# Nanobody edits against a Colwellia DUF2384 domain-containing protein

The target is a DUF2384 domain-containing protein from Colwellia, possibly a single domain of it: MEKKDISSNYHKLEKCCGEFFDEKEKIYFFPLIASWAGSDRQAVSWFQNEKIPALGGKTGLEICRNNQMNDFLHYIRQIEYGGFS

The starting nanobody (VHH), numbered sequentially along its chain: DVQLVESGGGLVQPGGSLRLSCAASGRKEGTKTLGWFRQAPGKAREFVVAINRLGFTGDAVSLEGRFTISRDNAKNTVYLQINSLRPEDTAVYYCASSSRNEPILLGSAGYPDYWGQGTLVTVSS

This is the structural model for those sequences.
């Protein structure tokens, strides 16, 4: 399966938050968060509903609606690659 | 390296509850997922539940929702709340960790990287 068809492979994430990310960011984020969550649907639920203490208690959706997508993706990269307390 | 230290085990009556803790220390990359296994006398160790730093969880289907995991990222500590305890829950409970962020993978062979020493839970019959 080619990752270039990201919108069709992650339809719920695309509908939920595709407007906030360019194609390169979607290729990185959608497969990763869906894998961590267990499914596309579970990733959407998290993005919409789960408050993130490290990001001021806001959900991913709230952060992105405030044009803070770069801060959000930085947080995701820290979870993927870095250690934290 | 990673060290995992369990606590909170003990003797409880059927229908009771217990809260286990696992404090993780060492390399943070080795504790992306933390979780619990258990081993009853004479049986193979079995996966119970896991949680990553984002709060995503994965659990063994057979546990009927009696086991609730939570995680305090600031303390790098996970907790297992075990409710409605039954004699068949008697086991040594082990903390385990993985360098992967997919909680369900902790239950798959080859994915736990580090193990704690275990804490005994005995449910009287």
């Amino acid at each position: 399966m080619e990752k270039k068809d990201i919108s069709s492979n992650y339809h719920k994430l695309e509908k939920c938050c595709g407007e906030f990310f360019d194609e390169k960011e979607k290729i990185y984020f959608f497969p990763l968060i869906a894998s961590w969550a267990g499914s596309d649907r579970q990733a959407v639920s998290w993005f919409q509903n789960e408050k993130i203490p490290a990001l001021g208690g806001k959900t991913g959706l709230e952060i992105c609606r405030n044009n803070q997508m770069n801060d959000f993706l930085h947080y995701i990269r820290q979870i993927e690659y870095g250690g934290f307390s | 390296d990673v060290q995992l230290v369990e606590s909170g085990g003990g003797l409880v009556q059927p229908g009771g509850s217990l809260r286990l803790s696992c404090a993780a220390s060492g390399r943070k990359e080795g504790t992306k997922t933390l979780g619990w296994f258990r081993q009853a006398p004479g049986k193979a160790r079995e996966f119970v539940v896991a949680i990553n730093r984002l709060g995503f969880t994965g659990d063994a289907v057979s546990l009927e929702g009696r086991f609730t995991i939570s995680r305090d990222n600031a303390k790098n500590t996970v907790y297992l709340q075990i409710n409605s305890l039954r004699p068949e829950d008697t086991a040594v409970y082990y903390c385990a960790s993985s360098s992967r962020n997919e909680p369900i993978l902790l239950g798959s062979a080859g994915y736990p990287d580090y193990w704690g020493q275990g804490t005994l839970v005995t449910v009287s019959s």

All structures and changes in binding described here are computed predictions, not measurements.

Design 1. The first edit is p.Asn101Phe, in CDR3 of the binder, where Asn101 rests against target Trp36 and hydrogen-bonds to the backbone of target Ile79. It is predicted to be strongly deleterious, leaving the starting nanobody as the current lead. No reliable bound arrangement emerges. Phenylalanine cannot make the hydrogen bond, and its rigid ring may be too bulky here.

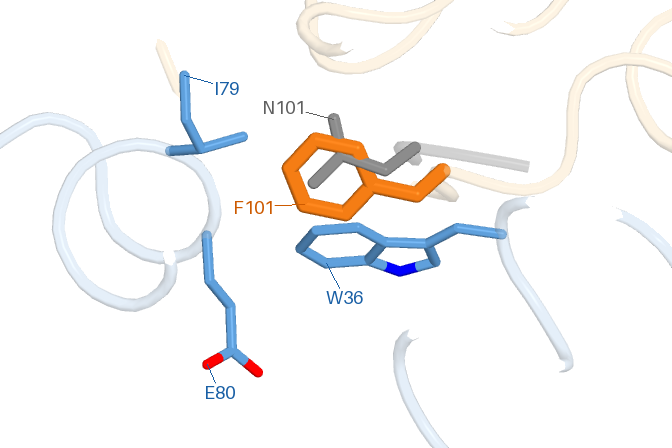
Binder edit p.Asn101Phe, with the old side chain in gray, the new one in orange, and target Trp36, Ile79 and Glu80 in blue. The close-ups each come from a single predicted structure, whose polar contacts are dashed; the description keeps to bonds found in a majority of the models.

Design 2. The edit p.Glu102Asp shortens a CDR3 side chain that hydrogen-bonds to target Ser35 and lies against both Ser35 and Trp36. The predicted effect is strongly deleterious. The binder's placement becomes uncertain. Since the charge is unchanged, the shorter acid may simply fail to reach the serine.

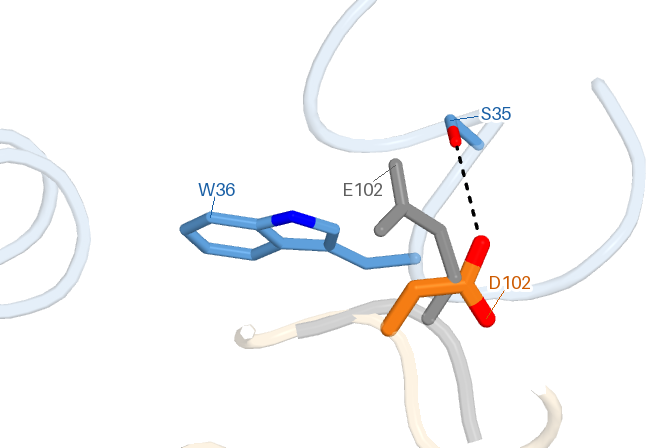
Binder edit p.Glu102Asp beside target Ser35 and Trp36.

Design 3. In CDR2, p.Leu54Ile replaces a leucine nestled among target Trp36, Trp46, Tyr75 and Ile79. This is predicted to be deleterious. The new contacts cannot be assigned with confidence. Isoleucine has the same size but branches nearer the backbone, which suggests that this hydrophobic pocket is sensitive to shape.

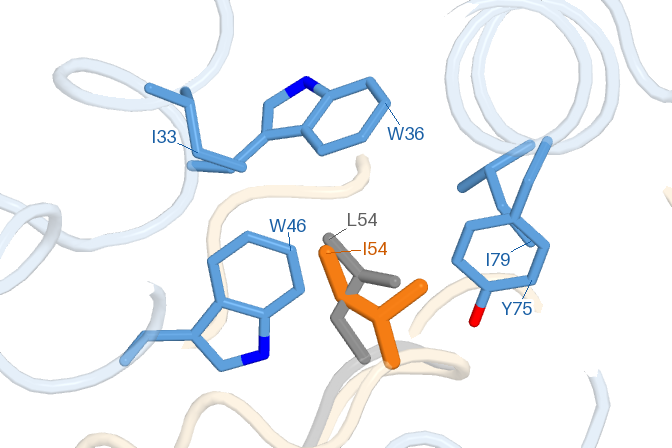
Binder edit p.Leu54Ile among target Ile33, Trp36, Trp46, Tyr75 and Ile79.

Design 4. With p.Asn101Met, methionine replaces the asparagine that touches target Trp36 and bonds to the Ile79 backbone. The edit is predicted to be beneficial, and this design becomes the current lead. Met101 gives up the hydrogen bond but packs against both Trp36 and Ile79. Its flexible, unbranched chain probably follows this nonpolar surface in a way that phenylalanine cannot.

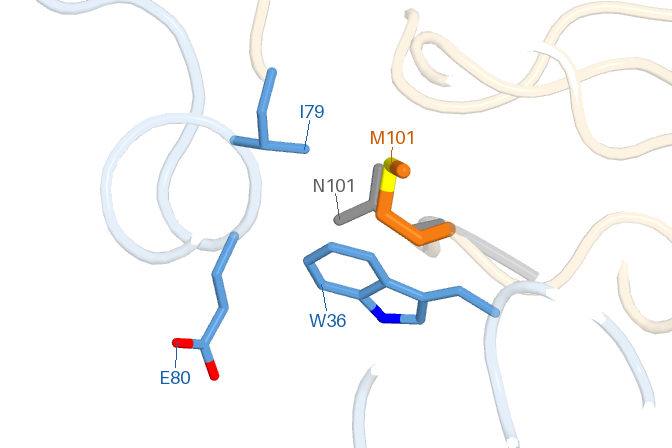
Binder edit p.Asn101Met beside target Trp36, Ile79 and Glu80.

Design 5. Two edits come together, p.Arg53Phe in CDR2 and p.Met101Val in CDR3. Arg53 only grazes target Ile79, while Met101 sits against target Trp36 and Ile79. The pair is predicted to be strongly deleterious and is dropped. No dependable complex is modelled. Valine may be too short to stand in for methionine, but its effect cannot be separated from that of Phe53.

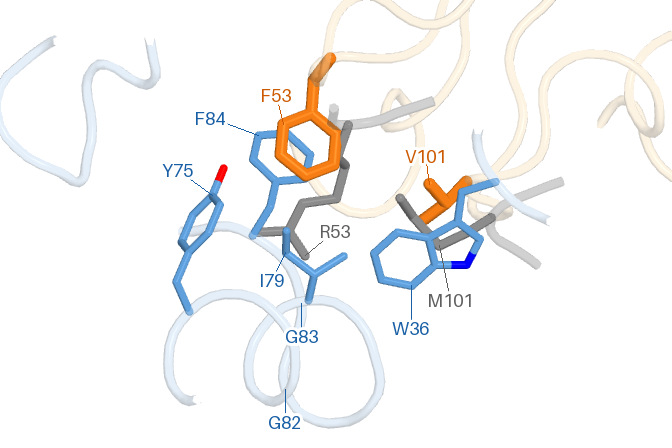
Binder edits p.Arg53Phe and p.Met101Val with target Trp36, Tyr75, Ile79 and Gly82 to Phe84.

Design 6. This design combines p.Asn52Gly and p.Phe56Asn in CDR2. Asn52 lightly brushes target Trp36, and Phe56 covers target Ile33, Trp36, Ala37 and Trp46. Together they are predicted to be strongly deleterious. How the variant would dock is unclear. A small polar residue probably covers the hydrophobic patch poorly, and glycine may loosen the loop; either could be responsible.

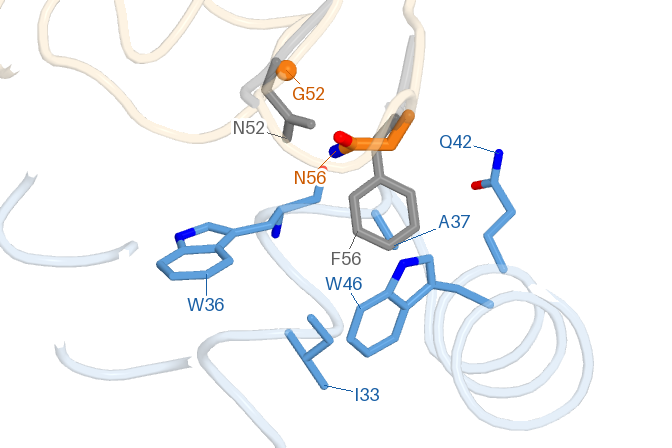
Binder edits p.Asn52Gly and p.Phe56Asn, overlaid on the earlier design's pose, with target Ile33, Trp36, Ala37 and Trp46.

Design 7. The edit p.Pro103Val removes a CDR3 proline that has only marginal contact with target Trp36. Relative to the current lead, it is predicted to be deleterious. Valine touches Trp36 just as faintly, so the contacts do not explain the result. Proline may help hold the loop in shape.

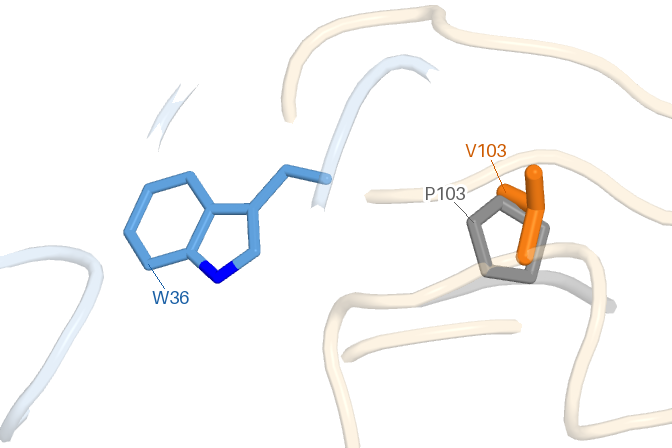
Binder edit p.Pro103Val near target Trp36.

Design 8. Here p.Leu54Lys puts a positive charge where the binder's leucine meets target Trp36, Trp46, Tyr75 and Ile79. A strongly deleterious effect is predicted. The model gives no trustworthy placement, plausibly because burying a charge in this largely nonpolar pocket is costly.

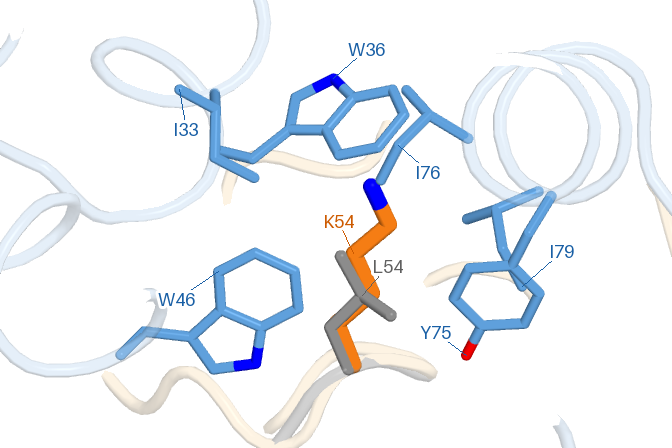
Binder edit p.Leu54Lys, overlaid on the earlier design's pose, with target Trp36, Trp46, Tyr75 and Ile79.

Design 9. The same leucine, enclosed by the target's two tryptophans, Tyr75 and Ile79, becomes aromatic in p.Leu54Phe. This too is predicted to be strongly deleterious. The ring's contacts are uncertain, but it may overfill the pocket. As with isoleucine, hydrophobicity alone seems insufficient.

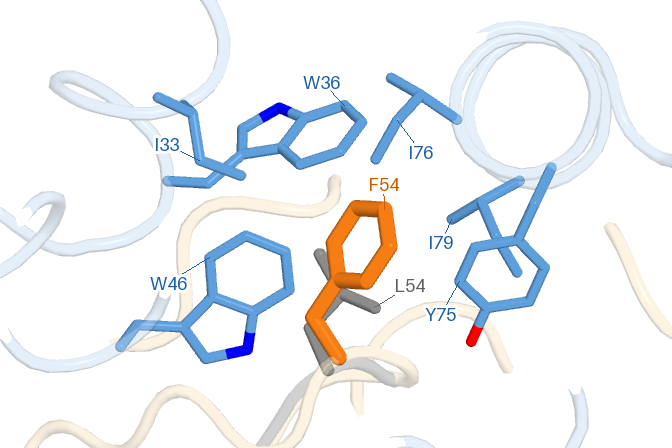
Binder edit p.Leu54Phe among target Trp36, Trp46, Tyr75 and Ile79.

Design 10. The edit p.Glu102Arg reverses the charge of the binder residue that bonds to target Ser35 and leans on Trp36. It is predicted to be strongly deleterious. No convincing binding mode is found. Arginine is longer and donates hydrogen bonds where glutamate accepts them, so it probably cannot engage Ser35 in the same way.

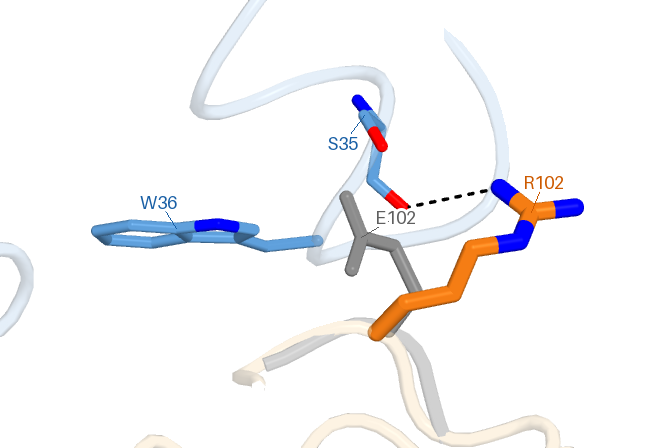
Binder edit p.Glu102Arg beside target Ser35 and Trp36.

Design 11. Now p.Asn52Gly is paired with p.Phe56Val, changing a residue at the fringe of target Trp36 and the ring that spans target Ile33, Trp36, Ala37 and Trp46. The combination is predicted to be strongly deleterious. The interface is left undefined. Valine is nonpolar but may lack the reach for this patch. Because Gly52 is shared with design 6, it could also account for both results.

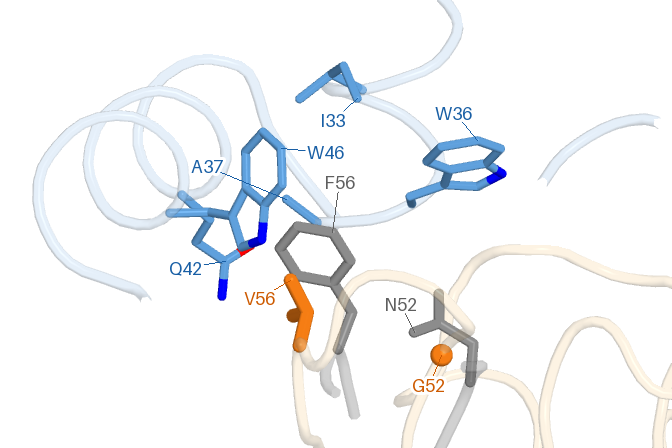
Binder edits p.Asn52Gly and p.Phe56Val with target Ile33, Trp36, Ala37 and Trp46.

Design 12. In p.Pro103Arg, a long, charged side chain replaces the proline that skims target Trp36. The outcome is predicted to be strongly deleterious. Arg103 does pack against target Ala37, and binder Lys32 gains a hydrogen bond to the backbone of target Ile79. These additions do not explain the decline; as in design 7, losing proline's backbone restraint may matter more.

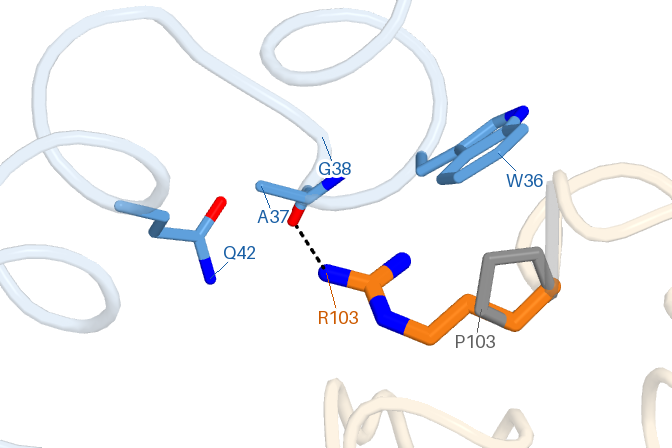
Binder edit p.Pro103Arg near target Trp36, Ala37, Gly38 and Gln42.

Design 13. The edit p.Leu54Pro alters the CDR2 residue seated against target Trp36, Trp46, Tyr75 and Ile79. Proline is predicted to be strongly deleterious here. The binder cannot be positioned reliably. The compact ring probably leaves the pocket underfilled and may also distort the loop.

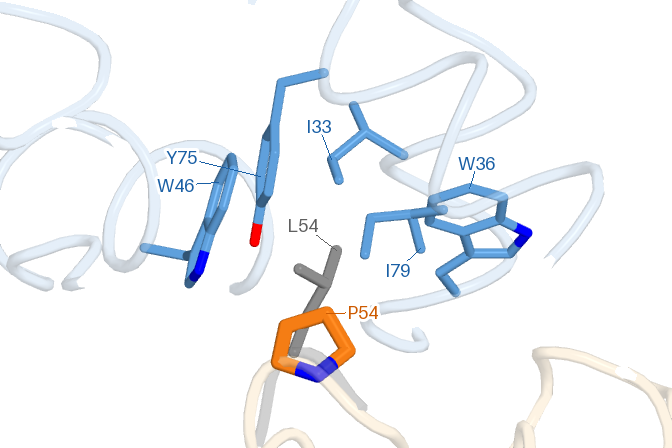
Binder edit p.Leu54Pro, overlaid on the earlier design's pose, with target Trp36, Trp46, Tyr75 and Ile79.

Design 14. In CDR1, p.Lys32Arg exchanges a lysine that hydrogen-bonds to the backbone of target Glu80. The exchange is predicted to be strongly deleterious. The resulting complex is too uncertain to interpret. With the charge preserved, a plausible cause is that arginine's broad guanidinium group fits poorly where lysine's small amine sits.

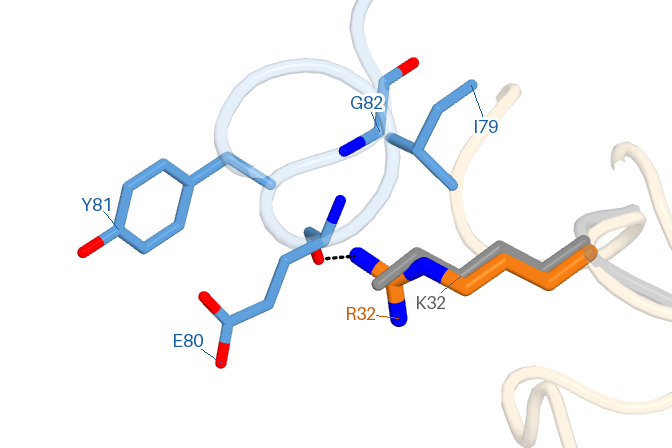
Binder edit p.Lys32Arg beside target Ile79, Glu80, Tyr81 and Gly82.

Design 15. With p.Glu102Val, a small nonpolar residue takes the place of the glutamate that contacts target Ser35 and Trp36. The prediction is again strongly deleterious, with no well-supported pose. Valine's side chain cannot hydrogen-bond to Ser35. Taken with aspartate and arginine, this suggests that both glutamate's length and its carboxylate matter.

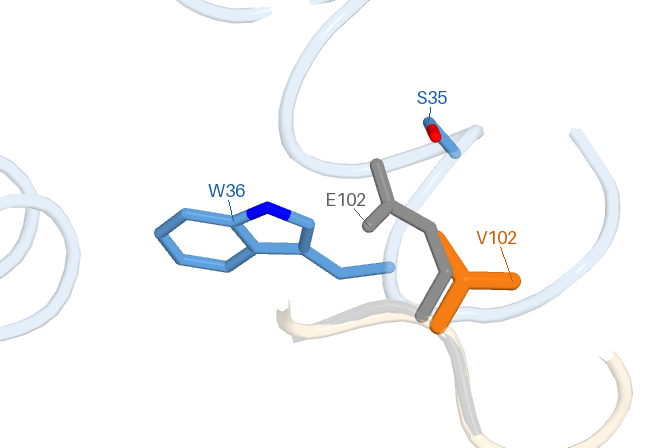
Binder edit p.Glu102Val, overlaid on the earlier design's pose, with target Ser35 and Trp36.

Design 16. The edit p.Asn52Asp turns an amide into an acid at a CDR2 position that scarcely contacts target Trp36. It is predicted to be strongly deleterious. No clear docking results, and so slight a contact does not explain the loss. Asn52 may support the loop's conformation, or a charge may be unwelcome beside the hydrophobic interface.

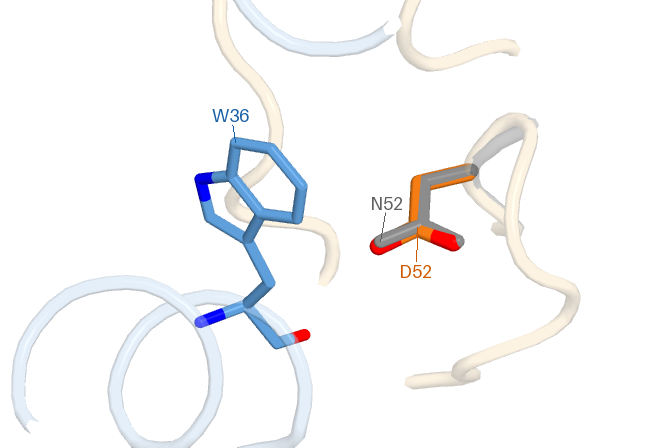
Binder edit p.Asn52Asp, overlaid on the earlier design's pose, with target Trp36.

Design 17. Next, p.Met101Leu introduces a branch into the CDR3 side chain lying on target Trp36 and Ile79. This is predicted to be strongly deleterious, so Met101 stays. Leucine's contacts cannot be established. Phenylalanine and leucine both fare poorly where methionine does well, which points to a space that suits a slender, flexible chain over a bulkier hydrophobe.

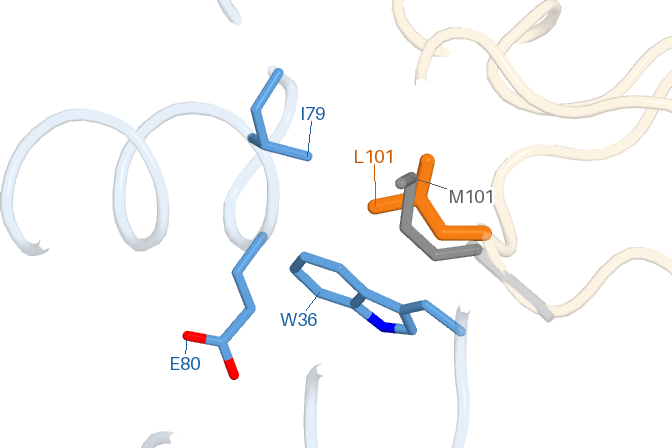
Binder edit p.Met101Leu beside target Trp36, Ile79 and Glu80.

Design 18. This design joins p.Phe56Met in CDR2 with p.Ala109Glu in CDR3. Phe56 lies over target Ile33, Trp36, Ala37 and Trp46, while Ala109 has no consistent target contact. The pair is predicted to be beneficial, and both edits enter the current lead. Met56 keeps the ring's partners, Glu109 makes no lasting contact, and binder Glu102 stops packing against target Ser35 but retains its hydrogen bond. Methionine may conform better to the patch, or Glu109 may act indirectly; neither can be credited alone.

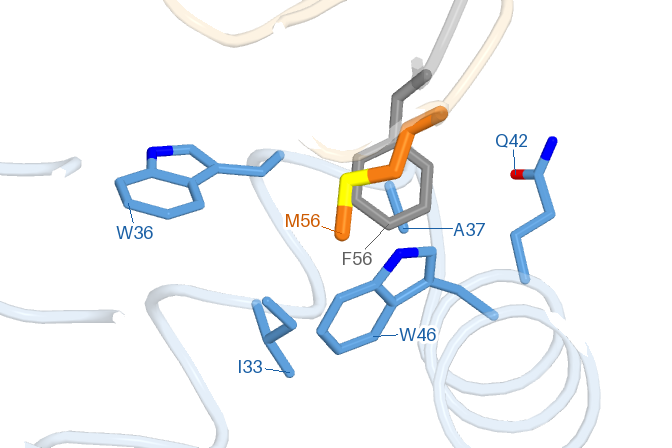
Binder edit p.Phe56Met with target Ile33, Trp36, Ala37, Gln42 and Trp46.

Design 19. The edit p.Gly55Arg adds a side chain at a CDR2 position that only just reaches target Glu50. It is predicted to be beneficial and is carried into the current lead. Arg55 packs against Glu50 and forms a salt bridge with it. The gain probably comes from pairing with this acidic loop residue while the neighbouring hydrophobic contacts stay intact.

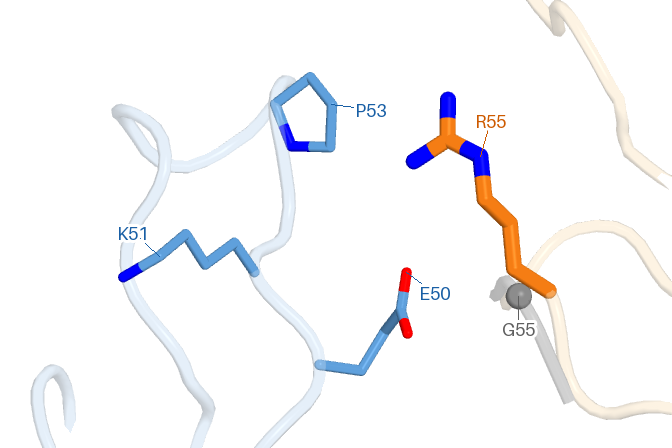
Binder edit p.Gly55Arg near target Glu50, Lys51 and Pro53.

The best design overall is design 19, which carries p.Gly55Arg, p.Phe56Met, p.Asn101Met and p.Ala109Glu. Together these are predicted to be strongly beneficial relative to the start, and the interface is modelled with confidence.

Its sequence is: DVQLVESGGGLVQPGGSLRLSCAASGRKEGTKTLGWFRQAPGKAREFVVAINRLRMTGDAVSLEGRFTISRDNAKNTVYLQINSLRPEDTAVYYCASSSRMEPILLGSEGYPDYWGQGTLVTVSS

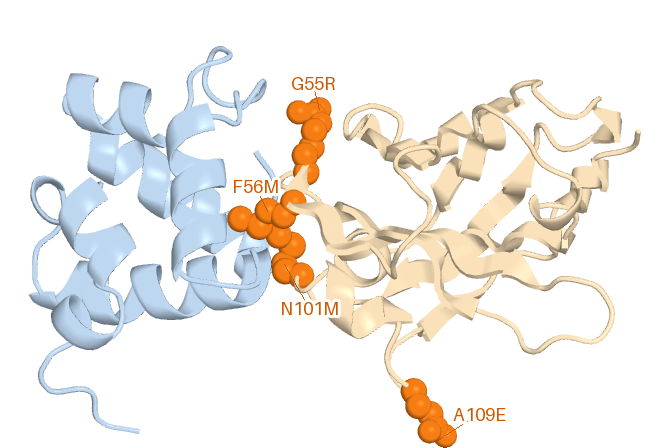
The whole final complex, with the target in pale blue, the binder in pale orange and the side chains that differ from the start as orange spheres.

The predictions favor a binder that closely fits the target's hydrophobic, helical surface around Trp36. They prefer leucine at binder position 54, which sits among target Trp36, Trp46, Tyr75 and Ile79 and, in the final model, hydrogen-bonds through its backbone to Trp46. Position 101 does best with flexible methionine. Position 56 accommodates a sizeable nonpolar side chain, either phenylalanine or methionine, the latter seen only alongside Glu109.

Around this core, the predictions favor polar groups of suitable length: binder Glu102 for target Ser35, Lys32 for the backbone of target Glu80, and Arg55 for target Glu50. Binder Lys28 and Arg53 also rest on target Phe84, though neither is edited on its own.

They disfavor charge, proline, a larger ring or shifted branching at position 54, and bulky or branched hydrophobes at 101. Even conservative replacements of Lys32 and Glu102 are predicted to be costly, and binder Asn52 and Pro103 appear worth keeping despite how little they touch the target.